# Designing a minibinder for a bacterial chemotaxis protein

A phenylalanine sits amid the helical binding site of our target, a bacterial chemotaxis protein, with a tryptophan and an isoleucine to one side and a cluster of arginines to the other. The binder facing it is a helical miniprotein of 65 residues.

Target sequence: MTTLRSSISDTVNDINKLLIRTRDPEHEKRLRRLRRIYFALWEEVIRQEIASNTHEFKEAIEALEEADAAVEAAKQDMENIVKAINKSVSAAKAVDKVVKLGIDLIA

Starting binder sequence: EPTLKDRILIYLSGFSSEEFEENAYEVIEEFVEESFGDLLSDDEREEMVENLYVTMSDEWKALIQ

Modelled complex:
């Protein structure tokens, strides 16, 4: 069973793996900002004790799963890194709709 | 309002390289336990600590040069 907590954790792990491989400073900057955002979201999901079984959580989990798939493709072919970053931004927005931190996300 | 990650980085910013290598993992474990306690299962706690350690290793090195 995929939970919101575990999906965020997977995305943080994925971002760290992309940071090891990226050589482009602009992609690195975006990934480091996303990592910081994802840790803030992860902390808030835990503090709110958010369960995985609501309609709101399902959309966020699906967005995170799409981001993880895009990161996996980028690990195989770094031409996909922009798609992976964009999907990760979209997933962070979906999680923020759940936790309502109002994090300033760069599109 | 600093996040857990930011609080840990601030604390570790005062460490030497030897102190970081010897102690950072335990420091991170303590911060996670203090912040979340029983809100995480053992597996969830271990996963968060590991991700924080990788992140701190990267960010701490950039911070202290």
């Amino acid at each position: 069973m995929t939970t919101l907590r575990s999906s965020i954790s997977d995305t943080v792990n994925d971002i760290n793996k992309l940071l090891i491989r990226t050589r482009d400073p602009e992609h690195e900057k975006r990934l480091r900002r996303l990592r910081r955002i994802y840790f803030a979201l992860w902390e808030e999901v835990i503090r709110q004790e958010i369960a995985s079984n609501t309609h709101e959580f399902k959309e966020a989990i699906e967005a995170l799963e799409e981001a993880d798939a895009a990161v996996e493709a980028a690990k195989q072919d770094m031409e996909n890194i922009v798609k992976a970053i964009n999907k990760s931004v979209s997933a962070a927005k979906a999680v923020d709709k759940v936790v309502k931190l109002g994090i300033d996300l760069i599109a | 309002e600093p996040t857990l990650k930011d609080r840990i980085l601030i604390y570790l910013s005062g460490f030497s390289s030897e102190e970081f290598e010897e102690n950072a993992y335990e420091v991170i474990e303590e911060f996670v336990e203090e912040s979340f306690g029983d809100l995480l299962s053992d597996d969830e706690r271990e996963e968060m600590v590991e991700n924080l350690y990788v992140t701190m290793s990267d960010e701490w090195k950039a911070l202290i040069q």

Every structure and outcome here is a model's prediction, plausible but untested by experiment. Each variant is made from the best design so far, called the incumbent, and compared with it.

## Along the third helix

Does changing the binder's Leu52 to Ile, where the leucine rests against the target's Phe39, sacrifice predicted binding strength?

Yes, a great deal of it. The model cannot place the variant with confidence, so there are no new contacts to trust. Isoleucine is just as hydrophobic as leucine, but it branches next to the backbone and is less comfortable in a helix. The position probably depends on shape as well as greasiness.

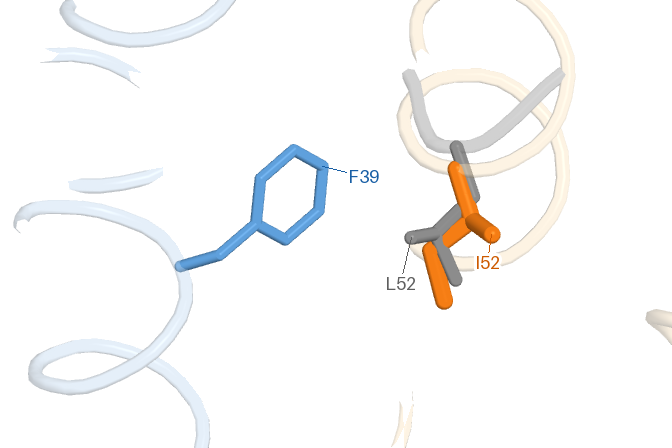
Leu52 to Ile beside the target's Phe39, with the old side chain gray, the new one orange and target residues blue, as in all the close-ups. The close-ups each come from a single predicted structure, whose polar contacts are dashed; only those that persist from model to model count as bonds in the text.

The binder's Asp58 forms salt bridges with the target's Arg32 and Arg35. Is Asp58 to His favourable or unfavourable for binding?

Strongly unfavourable in the prediction, and no reliable pose emerges. Histidine is bulkier and mostly uncharged, so it is likely a poor substitute for a small acid facing arginines.

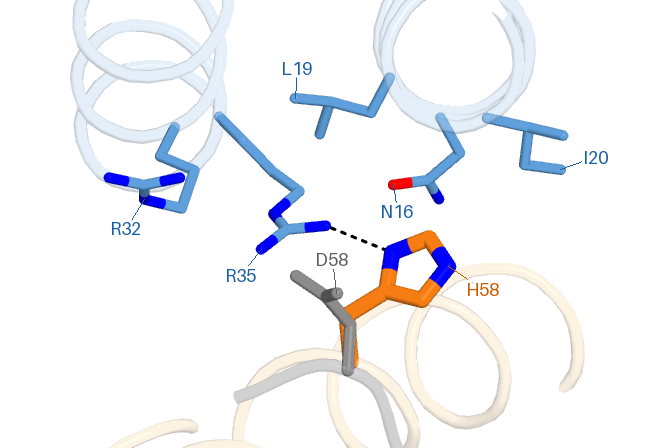
Asp58 to His, with the target's Asn16, Leu19, Ile20, Arg32 and Arg35.

Near the start of the same helix, the binder's Glu44 makes a salt bridge with the target's Arg5. Is it true that Glu44 to Ile would impair recognition of the target?

True: predicted recognition is severely impaired, and the binder's placement becomes uncertain. Isoleucine cannot pair with a charge, and its branching may also unsettle this end of the helix.

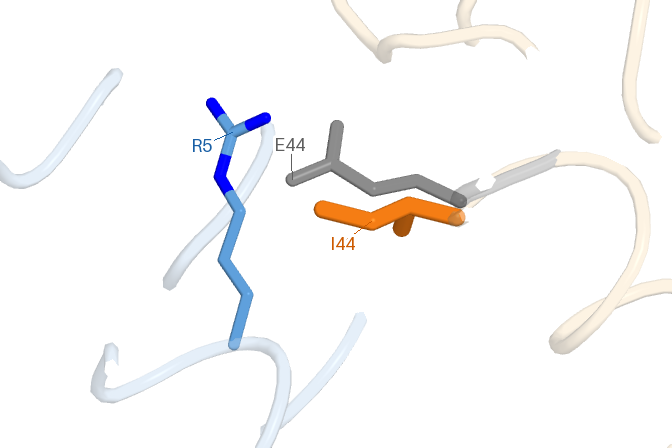
Glu44 to Ile, overlaid on the incumbent's pose beside the target's Arg5.

## Around the target's Ala40 and Glu43

In the binder's first helix, Leu4 makes a backbone hydrogen bond to the target's Glu43. In which direction, if any, does Leu4 to Pro move binding?

Sharply downward, according to the model, which finds no convincing arrangement for the pair. Proline has no backbone NH to donate, so it probably removes that hydrogen bond. Most side-chain edits leave a backbone contact available, but proline alters the backbone itself.

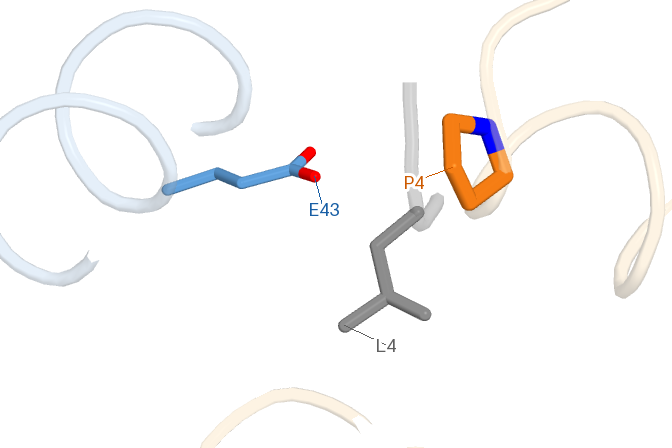
Leu4 to Pro, overlaid on the incumbent's pose beside the target's Glu43.

The binder's Phe36, in the second helix, lies against the target's Glu43, Ile46 and Arg47. Does Phe36 to Trp sacrifice binding strength?

Yes, predicted strength is plainly lower, and the pose is not dependable. Tryptophan keeps the aromatic character but adds a ring, and the space between the helices may be too tight for it.

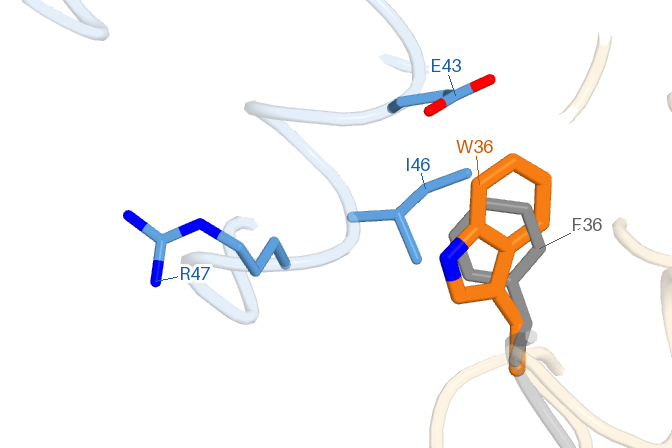
Phe36 to Trp, with the target's Glu43, Ile46 and Arg47.

The binder's Thr3, in the loop before the first helix, touches the target's Ala40. Is Thr3 to Phe favourable or unfavourable?

It is computed to be highly unfavourable. With no well-defined complex to inspect, the cause is uncertain, though a large, rigid ring may not fit where the small threonine does.

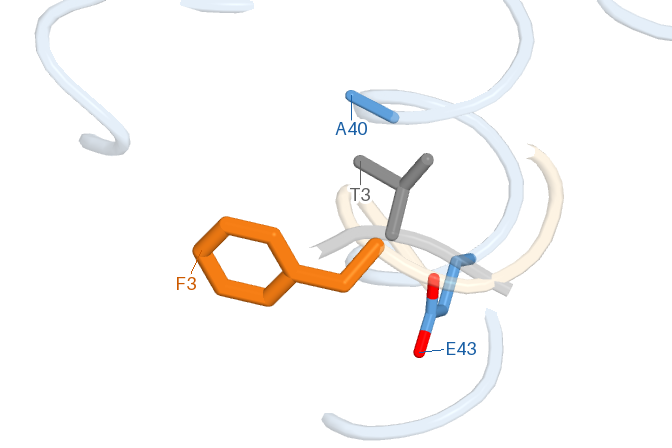
Thr3 to Phe, overlaid on the incumbent's pose near the target's Ala40 and Glu43.

## Between the target's Phe39 and the arginine cluster

In the third helix, the binder's Thr55 hydrogen bonds to the target's Asn16 and nestles against its Arg35 and Phe39. Would Thr55 to Lys impair recognition?

It would, heavily, in the model, and the variant has no trustworthy docked position. Threonine offers a hydroxyl and a methyl group in very little space. Lysine likely crowds the spot while bringing a positive charge close to the target's Arg35.

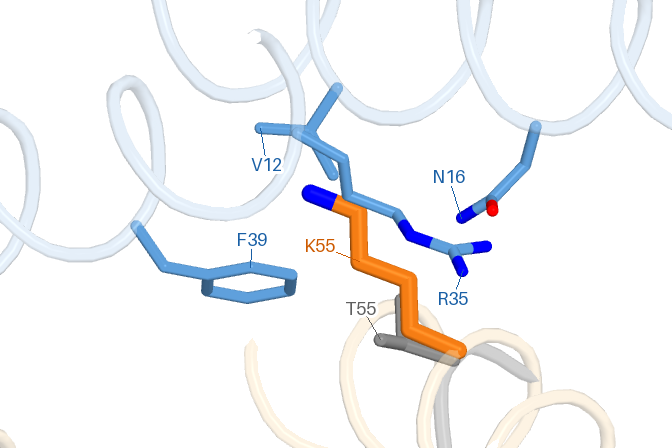
Thr55 to Lys, overlaid on the incumbent's pose among the target's Val12, Asn16, Arg35 and Phe39.

One turn further along, the binder's Glu59 forms a salt bridge with the target's Arg35. Which way, if at all, does binding shift with Glu59 to Phe?

Predicted binding falls steeply, and the model does not settle on a pose. An aromatic ring can stack against arginine, but here that seems no replacement for a charged partner. The starting design is still the incumbent.

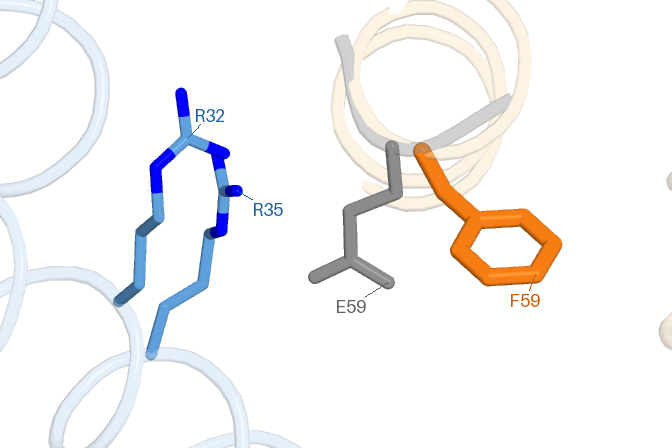
Glu59 to Phe, overlaid on the incumbent's pose beside the target's Arg32 and Arg35.

The binder's Lys5, in the first helix, leans on the target's Arg36 and Phe39. Is binding strength sacrificed by Lys5 to Tyr?

No, predicted strength improves greatly, and this variant becomes the incumbent. The tyrosine touches the same target residues. Elsewhere, the binder's Asn51 now reaches the target's Phe39 and its Glu59 gains a salt bridge with the target's Arg32, while its Thr3 slips back from the target's Ala40. The edit removes a positive charge from beside an arginine and supplies a ring suited to both arginine and phenylalanine. Either effect could help, and this variant does not separate them.

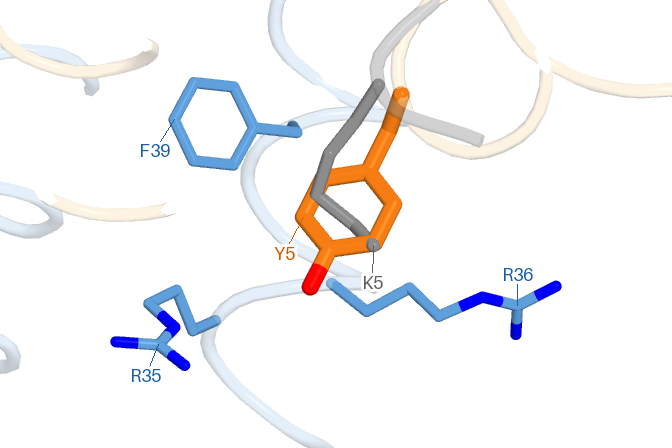
Lys5 to Tyr, with the target's Arg35, Arg36 and Phe39.

With Tyr5 in place, the binder's Asp58 still pairs with the target's Arg32 and Arg35. Is Asp58 to Glu favourable or unfavourable?

Unfavourable, by a clear predicted margin. The glutamate loses the salt bridges and only grazes the target's Arg35. The charge is unchanged, so the extra methylene probably carries it out of position. Together with the histidine result, this suggests a need for an acid of just the right length.

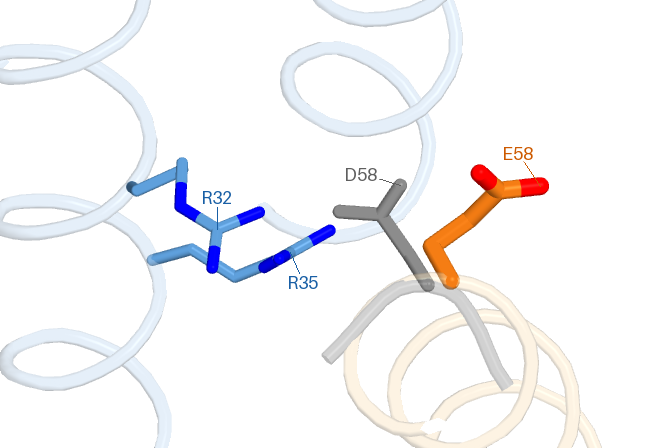
Asp58 to Glu, with the target's Arg32 and Arg35.

The binder's neighbouring Glu59 now also forms salt bridges with the target's Arg32 and Arg35. Is it true that Glu59 to Asp would impair recognition?

True, and the predicted loss is large. Aspartate keeps those salt bridges, although the binder's Val54 loses touch with the target's Asn16. The contacts do not fully explain so big a drop. A shorter side chain may have to pull the helix out of place to reach the arginines, and aspartate is also a weaker helix former.

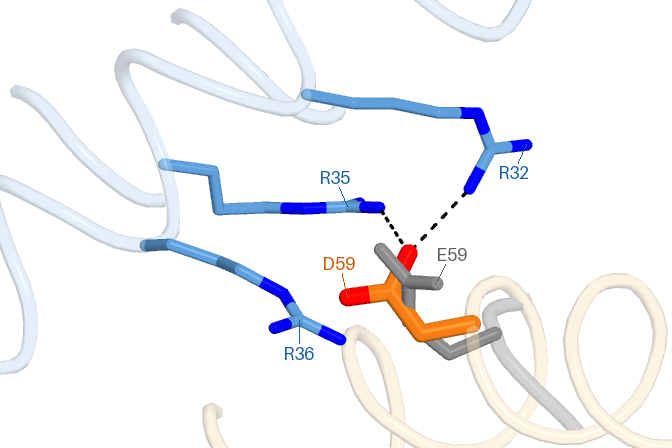
Glu59 to Asp, with the target's Arg32, Arg35 and Arg36.

## The margins of the site

The binder's Glu44 retains its salt bridge with the target's Arg5. In what direction, if any, does Glu44 to Leu take binding?

Downward: modelled binding clearly deteriorates. Leucine lies against the target's Arg5 and Trp42, but this nonpolar contact apparently cannot repay the lost charge pair. The drop is smaller than with isoleucine, although the two edits are made on different incumbents. Both point to the value of the acid.

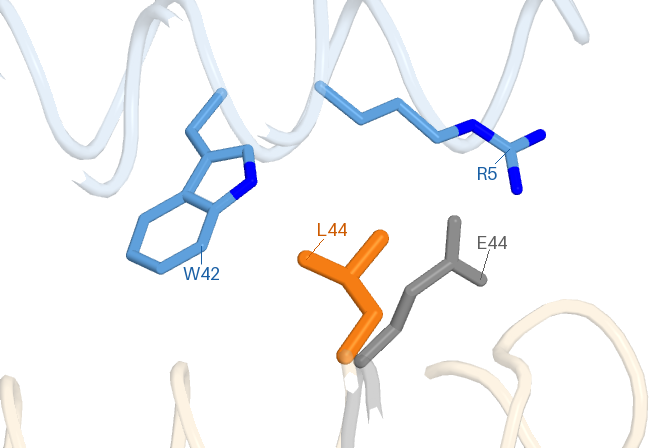
Glu44 to Leu, with the target's Arg5 and Trp42.

In the incumbent, the binder's Thr3 only brushes the target's Ala40 and Glu43. Does Thr3 to Ile cost binding strength?

No, predicted strength is about the same, and the incumbent keeps its threonine. Isoleucine settles against the target's Arg36 and Ala40, so added contact need not mean a better design. This loop position may tolerate a compact, branched side chain more readily than a phenyl ring, though the phenylalanine result comes from before Tyr5 is introduced.

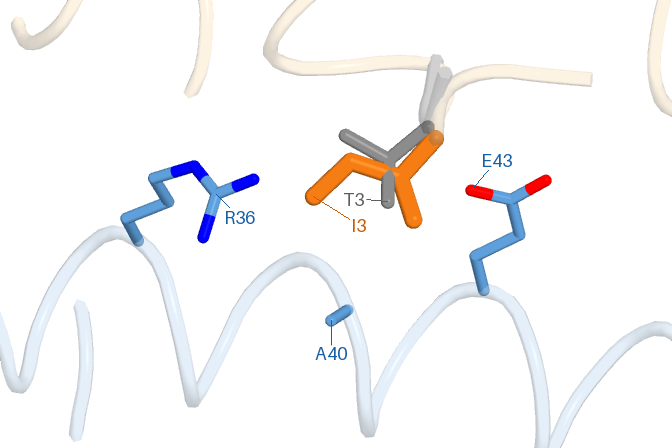
Thr3 to Ile, with the target's Arg36, Ala40 and Glu43.

## Across the hydrophobic patch and its charged border

The binder's Phe36 now rests on the target's Glu43 and Ile46. Is Phe36 to Leu favourable or unfavourable for binding?

Favourable, with a clear predicted gain, and the variant takes over as incumbent. Leucine keeps those contacts and also reaches the target's Arg47. Since the larger tryptophan fares worse than phenylalanine, a reasonable inference is that a smaller, more flexible hydrophobic group lets the second helix sit more snugly.

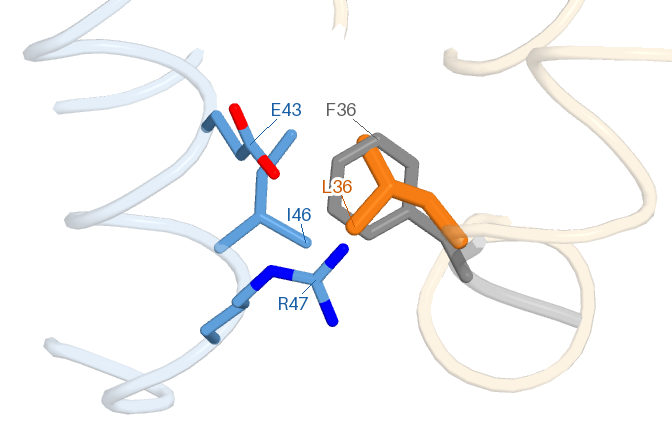
Phe36 to Leu, with the target's Glu43, Ile46 and Arg47.

The binder's Leu52 still sits against the target's Phe39. Would Leu52 to Lys impair recognition of the target?

Yes, the model predicts severe impairment. Lysine stays in contact with Phe39 and adds a salt bridge to the target's Glu43, which the binder's Leu4 now also presses against. However, the binder's Leu36 and Met48 both lose the target's Ile46, and its Glu47 fits less closely against the target's Ser9. A charge in this nonpolar region probably disturbs the surrounding fit more than the salt bridge can repay. As with isoleucine, leucine's particular shape seems hard to replace.

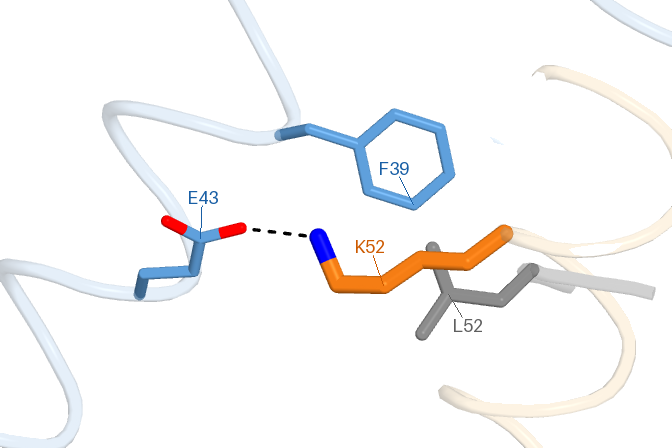
Leu52 to Lys, with the target's Phe39 and Glu43.

The binder's Ser35, in the second helix, makes only glancing contact with the target's Arg47. Which way, if either, does Ser35 to Asp move binding?

Predicted binding shows no real change, so the incumbent keeps its serine. Aspartate forms a salt bridge with the target's Arg47 but also comes near its negatively charged Glu43. The attraction and repulsion may roughly cancel.

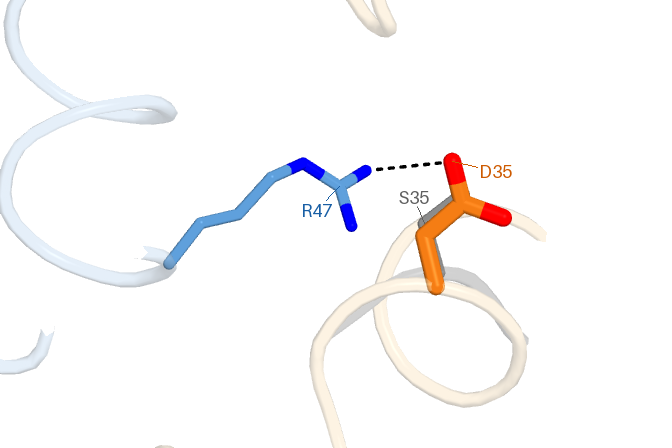
Ser35 to Asp, beside the target's Arg47.

## What this target wants from a binder

The best design overall carries Lys5 to Tyr and Phe36 to Leu. It is predicted to bind far better than the starting design, with a confidently modelled interface.

Final binder sequence: EPTLYDRILIYLSGFSSEEFEENAYEVIEEFVEESLGDLLSDDEREEMVENLYVTMSDEWKALIQ

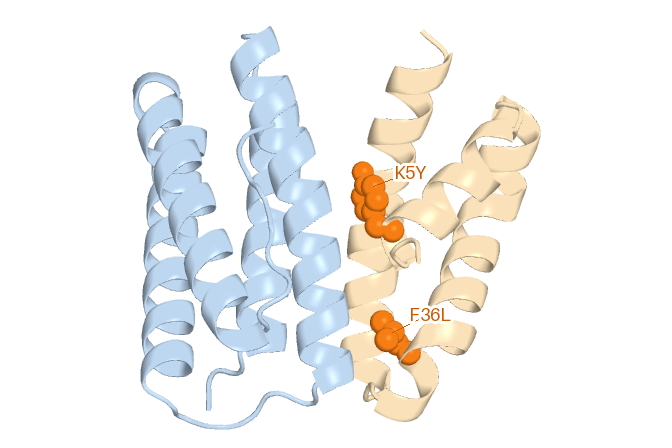
The whole final complex, with the target pale blue, the binder pale orange and the side chains that differ from the start shown as orange spheres.

The predictions favour a closely fitted nonpolar centre. On the binder, that means tyrosine at position 5 against the target's Arg36 and Phe39, leucine at 52 against Phe39, and leucine at 36 against Glu43, Ile46 and Arg47. The binder's Leu39, Leu40 and Met48 also cover the target's Ile46, though no variant tests them.

Around that centre, the model favours acids that meet the target's arginines at the right distance: glutamate at binder position 44 for Arg5, and aspartate at 58 with glutamate at 59 for Arg32 and Arg35. It also prefers the small, polar threonine at 55, facing the target's Asn16, and a backbone at 4 that can hydrogen bond to the target's Glu43.

The predictions argue against proline at binder position 4, phenylalanine at 3, tryptophan at 36, lysine at 52 or 55, and removing the acids at 44, 58 or 59. Even conservative edits, such as isoleucine at 52 or an exchange of aspartate and glutamate at 58 or 59, are predicted to be costly. An added contact or salt bridge appears worthwhile only if it spares the surrounding fit and brings no offsetting repulsion.